The starting design is a 121-residue nanobody directed at ribosome-binding factor A from Candidatus Falkowbacteria.

Target sequence: MSLRTEQFSKLLKRELGEYFLKEIEFPNGCFATITRINVAPDLKYGEVWLSILPEKFVPVALKTISKRIHGFEKKFFKKSSSKFIPKLIFKLDTGESEAEEVERLIAQIQDESNSIK

Starting nanobody: EVQLVESGGGTVQPGGSLRLSCEVSGTIFEIIMIGWDRQAPGKQRELVATIFGGTLPLYADSVKGRFAISRDKDKNTVYLEMNNLKPEDTAVYYCDVLLRNRRTGEGFDSWGQGTQVTVSS

The two are predicted to dock like this:
Amino acid sequence: MSLRTEQFSKLLKRELGEYFLKEIEFPNGCFATITRINVAPDLKYGEVWLSILPEKFVPVALKTISKRIHGFEKKFFKKSSSKFIPKLIFKLDTGESEAEEVERLIAQIQDESNSIK
Amino acid sequence: EVQLVESGGGTVQPGGSLRLSCEVSGTIFEIIMIGWDRQAPGKQRELVATIFGGTLPLYADSVKGRFAISRDKDKNTVYLEMNNLKPEDTAVYYCDVLLRNRRTGEGFDSWGQGTQVTVSS
């Protein structure tokens, strides 16, 4: 892992975390946080690891994120004066196997994150 | 290929200031991030400050509030204003850049040779 991809990952985590806090309304009692971001060395993909608690909120939180991810990319481009962002791939940071519905929702988020490009 | 030339290092007393500069030349690739890392003797290389794109900075916690990074697009130069310097800031400071090939999308990095900053009483 190169130092520069770590720096980029750290920057993306800060910016996306601020966006979650300021611009996304999760359901009452839902706590969604980014535990880490890993940008691939070739810059094509960025893995966004999420912790969503309580677990019952996972489907609705993922749907909420998928609807708002285009807003993040637009704000990020304006704030950075850049047209570049890696493709964001969302993953759940859990200790257990993912349910089939959750896997479908994760795939939907990844499709929505590509639409701006 | 890409060339990175650092300048502005030197020796100062604690509480002093220095301004580092890095001029970037010879690249046809997109500059994704450009900034400064440092390495003190016997320590791992660490982030100091970097700019994503043209305007979005990231600082190490240890320098936040004391250092300021800026980029001059017209001169293709990045600057690091270092204020209130401390002995623990003593290191070789490297200009580094994250580049992207616009045609293939591939990313890669490049470094300069470094400039010494020494803070001693």

Numbering runs sequentially along each chain and follows no antibody scheme. All structures and binding effects described here come from computational prediction rather than laboratory testing.

The binder's CDR2 residues Phe52, Leu56 and Leu58 cover a helical surface around target Leu11, while Gly54 and Thr55 hydrogen-bond to the target backbone at Lys79 and Ser80. Binder Asp37, Asp96 and Asp109 form salt bridges with target Arg4. Binder Ile32 and Arg100 rest against Phe84 in a target loop.

## Variant 1

When P57S, V97I and L99R are modeled, the complex is greatly destabilized. In the incumbent, the backbone of CDR2 Pro57 hydrogen-bonds to target Arg14, while CDR3 Val97 and Leu99 only graze the target. Serine may loosen a loop that proline holds rigid, but no reliable binding geometry emerges to show which change matters.

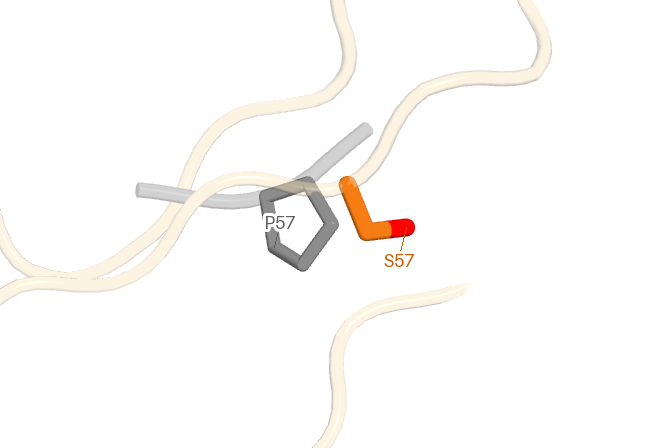
P57S, with no target residue near enough to draw; close-ups show old side chains in gray, new ones in orange and target residues in blue. Here and below, any dashes link polar atoms that lie close in one sampled model; the text goes by what most predictions agree on, which may be fewer bonds.

## Variant 2

With T50S and L56W applied to CDR2, predicted binding is reduced. Ser50 gains a hydrogen bond to target Gln7, and Trp56 meets the same residues as leucine did. However, binder Asp37 loses its bond to Gln7 and Pro57 its bond to target Arg14. The larger ring may displace its neighbors without reaching new surface.

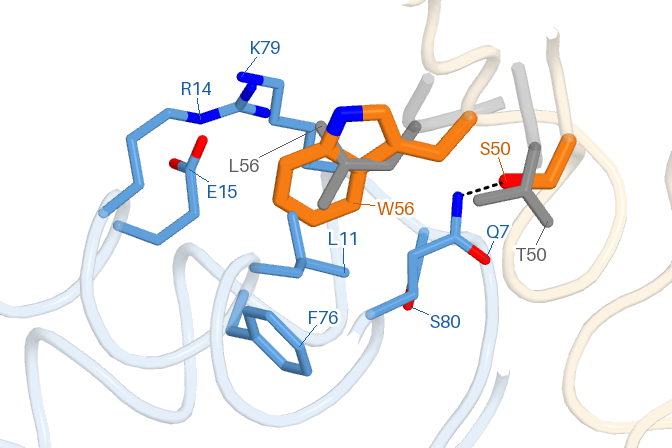
L56W and T50S near target Gln7, Leu11, Arg14, Glu15 and Phe76.

## Variant 3

With I32F and L58Y in place, the binder is predicted to bind much worse. In the incumbent, CDR1 Ile32 touches target Phe84, and CDR2 Leu58 lies along target Gln7, Lys10 and Leu11. Either aromatic replacement could be too bulky, although the variant's placement is too uncertain to tell.

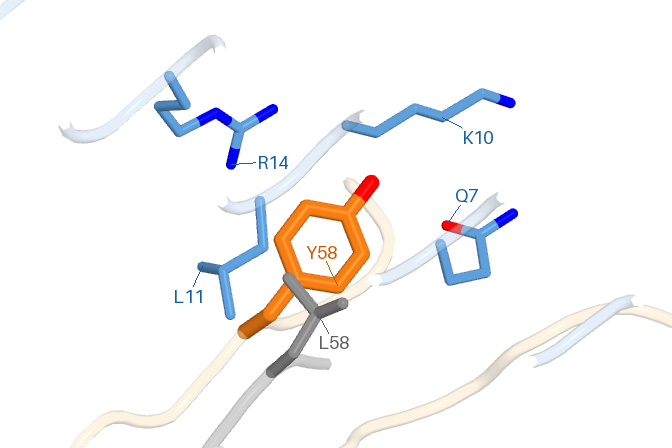
L58Y beside target Gln7, Lys10, Leu11 and Arg14.

## Variant 4

Swapping in T55R, L56R and S110D is expected to leave a far weaker binder, with no dependable docking arrangement. Binder Ser110 is peripheral, but Leu56 covers target Leu11 and Phe76, and Thr55 bonds to the target backbone. Two arginines probably suit this partly hydrophobic surface, bordered by target Lys79, poorly.

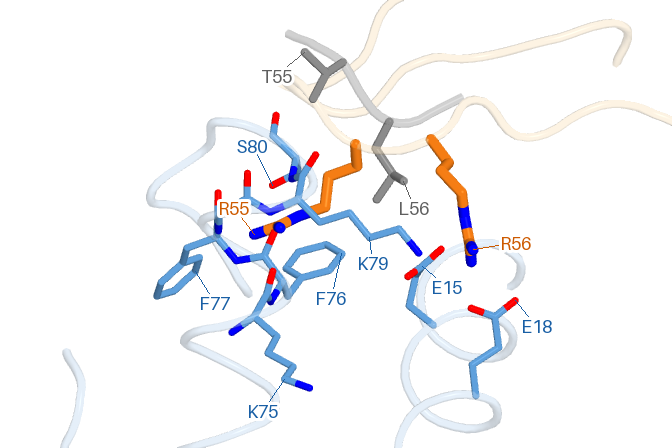
L56R and T55R laid onto the earlier design's pose, near target Glu15, Phe76, Lys79 and Ser80.

## Variant 5

Together, I32V and G54T strengthen the predicted interaction. Binder Val32 still touches target Phe84, and Thr54 keeps the backbone-to-backbone hydrogen bond with target Ser80. Threonine may stiffen CDR2, but the unchanged contacts do not explain the gain. Both changes enter the incumbent.

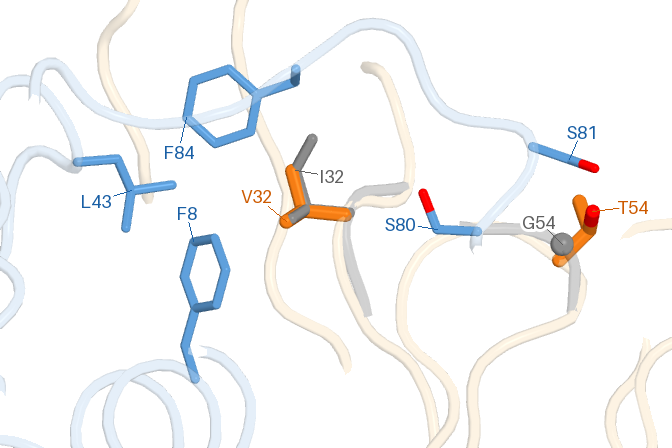
I32V and G54T with target Phe8, Ser80, Ser81 and Phe84.

## Variant 6

Modeling L56F and G105H strongly destabilizes the complex. Binder Phe56 keeps leucine's partners and adds target Lys79, while CDR3 His105 settles against target Lys44. Despite these and other new contacts, binder Thr54 and Thr55 both lose their bonds to the backbone of target Ser80. As with tryptophan, a ring at position 56 may disturb the seating of CDR2.

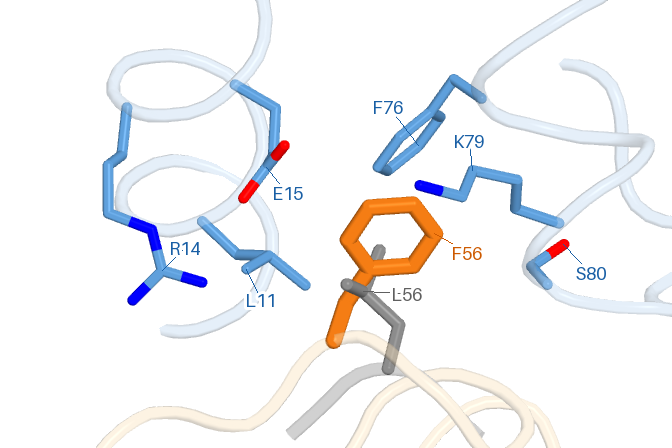
L56F among target Leu11, Arg14, Glu15, Phe76, Lys79 and Ser80.

## Variant 7

With V97Q, L98H and E106K applied to CDR3, computed binding is much reduced, and the model cannot place the binder with confidence. Of the original residues, only Leu98 makes substantial contact, against target Arg4 and Leu43. A polar histidine may fit there poorly, though the other changes could alter the loop's shape.

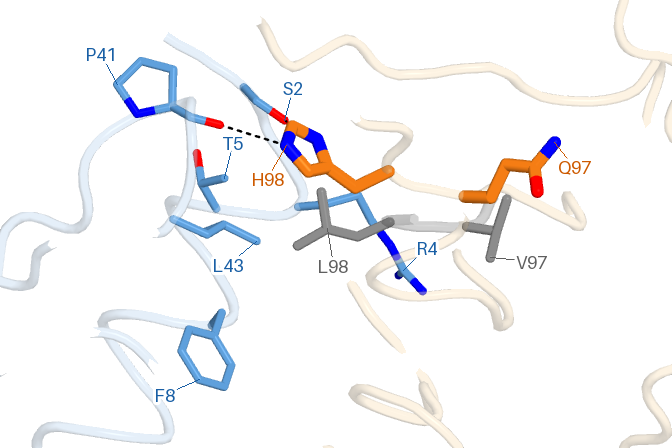
L98H and V97Q near target Arg4, Phe8, Pro41 and Leu43.

## Variant 8

Carrying F52A and L58I, the binder is predicted to bind far worse. Its Phe52 ring spans target Phe8, Leu11 and Phe76 in the incumbent, whereas alanine scarcely reaches the surface. Ile58 loses target Gln7, and binder Thr54 and Thr55 lose their bonds to target Ser80. Removal of the central ring is the likeliest cause, although it is not tested alone.

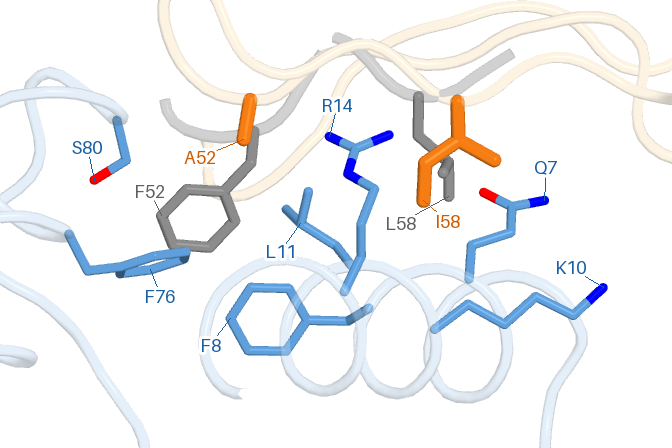
F52A and L58I facing target Gln7, Phe8, Lys10, Leu11 and Phe76.

## Variant 9

Introducing G105Y and G107R into CDR3 is expected to yield a much weaker binder. Tyr105 finds no lasting partner. Arg107 replaces glycine's backbone bond to target Asp42 with a bond to the Leu43 backbone and contact with Phe84. Elsewhere, binder Asp37 loses its salt bridge to target Arg4 and Thr55 its bond to Ser80, suggesting that the added bulk shifts the binder.

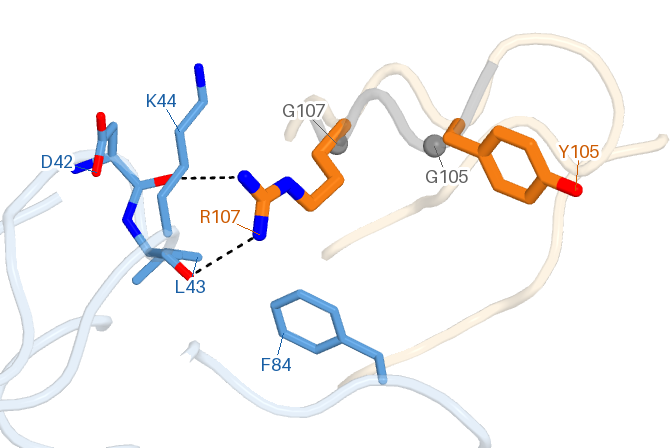
G107R and G105Y near target Asp42, Leu43, Lys44 and Phe84, with the old binder laid onto the new pose.

## Variant 10

The combination of G53I, P57D and L98F sharply weakens the predicted interaction, leaving no well-defined complex. Binder Gly53 sits near target Ser80 and Ser82, where isoleucine may lack room. Pro57 and Leu98, which engage target Arg14 and Leu43 respectively, are replaced at the same time, so the cause remains open.

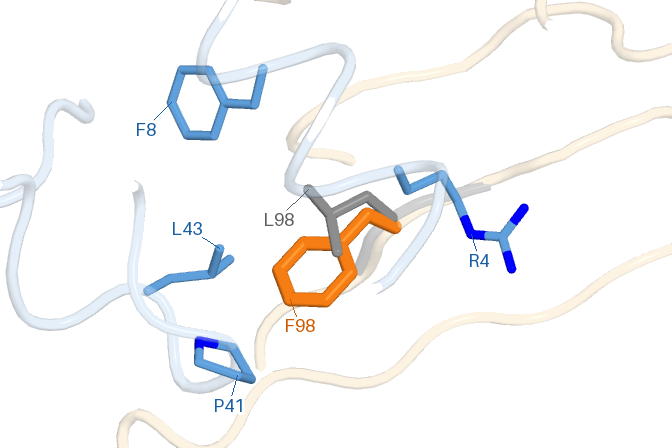
L98F laid onto the earlier design's pose, near target Arg4, Phe8, Pro41 and Leu43.

## Variant 11

When T54R and D109F are modeled, the complex is destabilized. Binder Arg54 preserves the backbone bond to target Ser80 and adds contact with Ser81. In CDR3, Phe109 gives up aspartate's salt bridge to target Arg4 and hydrogen bond to Ser2, and only brushes Arg4. Losing this polar partner may account for the decline.

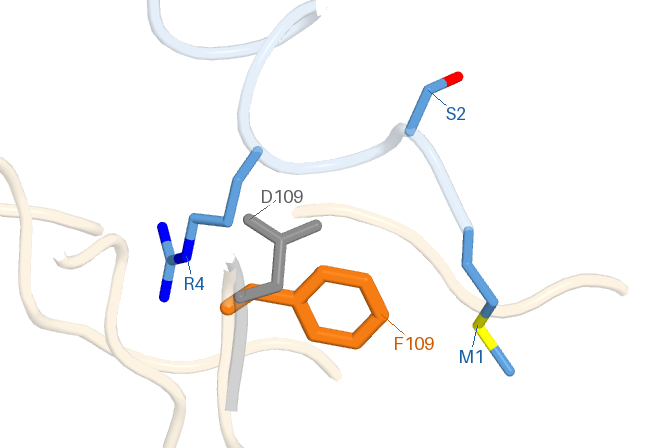
D109F beside target Met1, Ser2 and Arg4.

## Variant 12

With T55S, R100G and G107H applied, predicted binding falls steeply. Binder Ser55 holds the backbone of target Lys79 but no longer that of Ser80, and Gly100 all but loses target Phe84. His107 reaches Phe84 at the expense of the bond to target Asp42, an exchange that apparently fails to offset the losses.

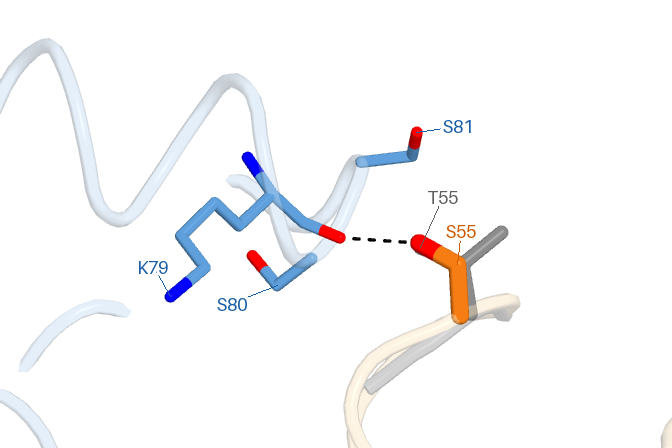
T55S next to target Lys79, Ser80 and Ser81.

## Variant 13

With D96S and R100L in CDR3, the binder is predicted to bind better. Ser96 exchanges a salt bridge for a hydrogen bond to target Arg4, and binder Asp109 also loses its bridge, leaving that of Asp37. Leu100 keeps contact with target Phe84 and may suit the ring better than charged arginine does. Their contributions cannot be separated, and both changes pass into the incumbent.

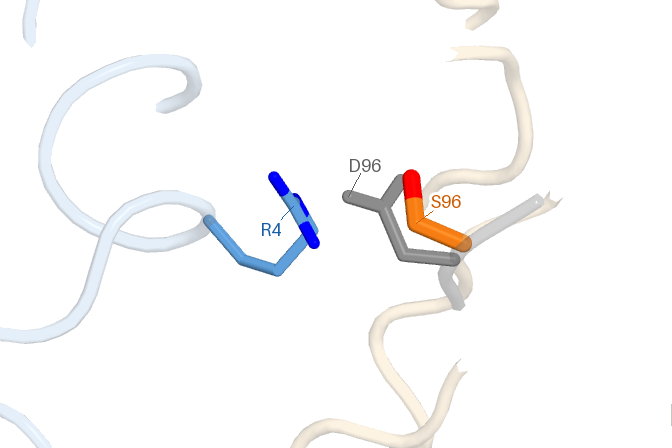
D96S beside target Arg4.

## Variant 14

Swapping in V32I, G107A and F108A is expected to give a stronger binder. Restored Ile32 still meets target Phe84, which binder Arg102 now also touches. Gly107 only skims the target in the incumbent, whereas Ala107 rests against target Asp42 and Leu43, perhaps filling a small gap. Neither residue at binder position 108 makes lasting contact. All three changes are carried forward.

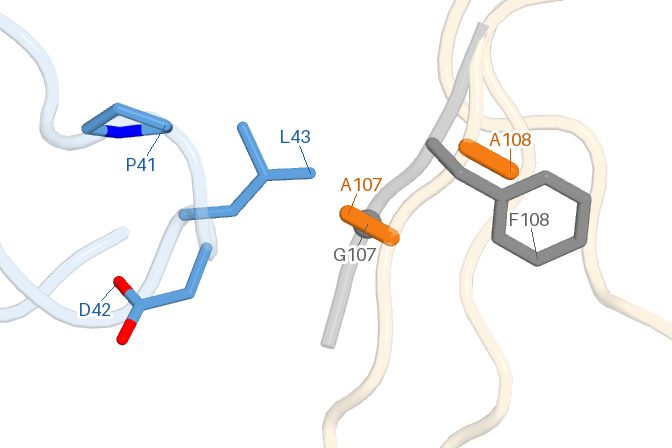
G107A and F108A near target Pro41, Asp42 and Leu43.

## Variant 15

Together, F52I, T55W and A107G greatly weaken the predicted interaction, and no trustworthy placement is found. The binder loses the ring that covers target Phe8, Leu11 and Phe76, the hydroxyl beside the Lys79 and Ser80 backbone, and the methyl against Leu43. The two CDR2 changes are the likelier cause, since earlier incumbents tolerate Gly107.

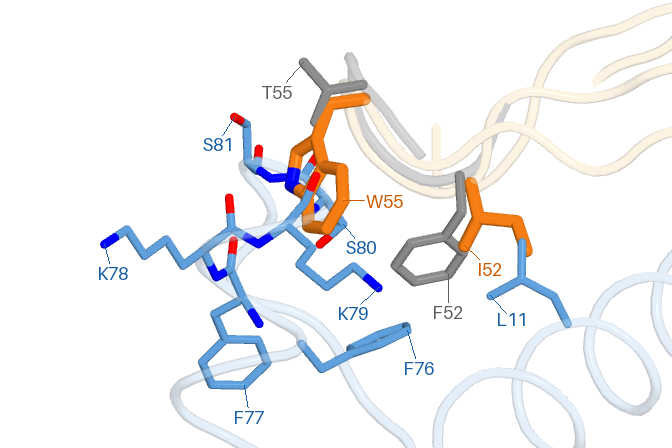
F52I and T55W laid onto the earlier design's pose, near target Leu11, Phe76, Lys79 and Ser80.

## Variant 16

Modeling I32E and R102V markedly destabilizes the complex. Binder Glu32 hydrogen-bonds to target Ser82, but both changed positions lose Phe84, and binder Ser96 and Ala107 fit less closely against target Arg4 and Asp42. One polar bond seems a poor substitute for covering the aromatic ring.

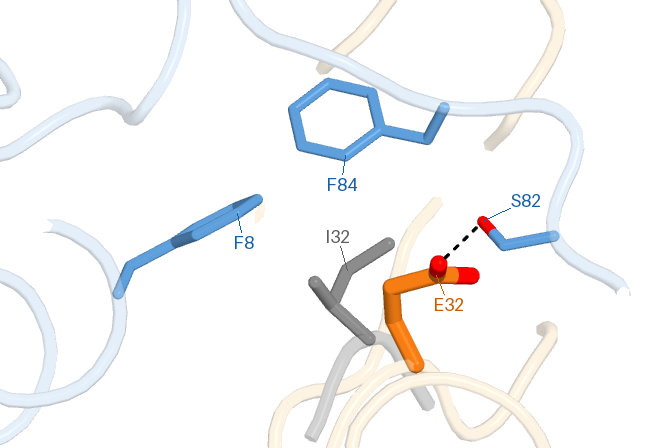
I32E with target Phe8, Ser82 and Phe84.

## Final design and target preferences

Variant 14 is the best overall. It differs from the start by G54T, D96S, R100L, G107A and F108A, and is predicted to bind far better, through a confidently modeled interface.

Final nanobody: EVQLVESGGGTVQPGGSLRLSCEVSGTIFEIIMIGWDRQAPGKQRELVATIFGTTLPLYADSVKGRFAISRDKDKNTVYLEMNNLKPEDTAVYYCSVLLLNRRTGEAADSWGQGTQVTVSS

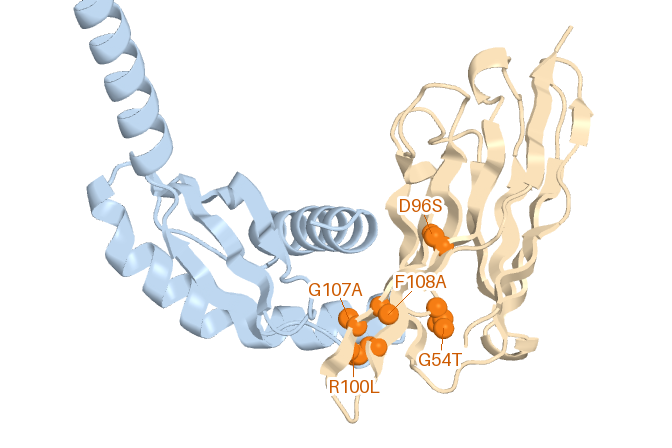
The final complex, with the target in pale blue, the binder in pale orange and side chains that differ from the start as orange spheres.

Because changes are always combined, preferences at single positions are inferences. Over target Phe8, Leu11 and Phe76, the predictions favor an aromatic ring at binder position 52, flanked by leucines at 56 and 58. They also favor retaining Pro57 near target Arg14, and the hydrogen bonds from Thr54 and Thr55 to the target's Lys79 and Ser80 backbone.

Target Arg4 appears to want polar partners, here binder Asp37, Ser96 and Asp109, without needing several salt bridges. Target Phe84 is best served by aliphatic side chains at binder positions 32 and 100, supported by Arg102. Beside target Leu43, the favored residues are Leu98 and a small alanine at 107.

The predictions argue against shrinking binder Phe52, placing rings or charge at 32 or 56, and adding bulk at 53, 55, 105 or 107. New contacts generally fail to pay when the existing CDR2 hydrogen bonds or the cover over target Phe84 are lost.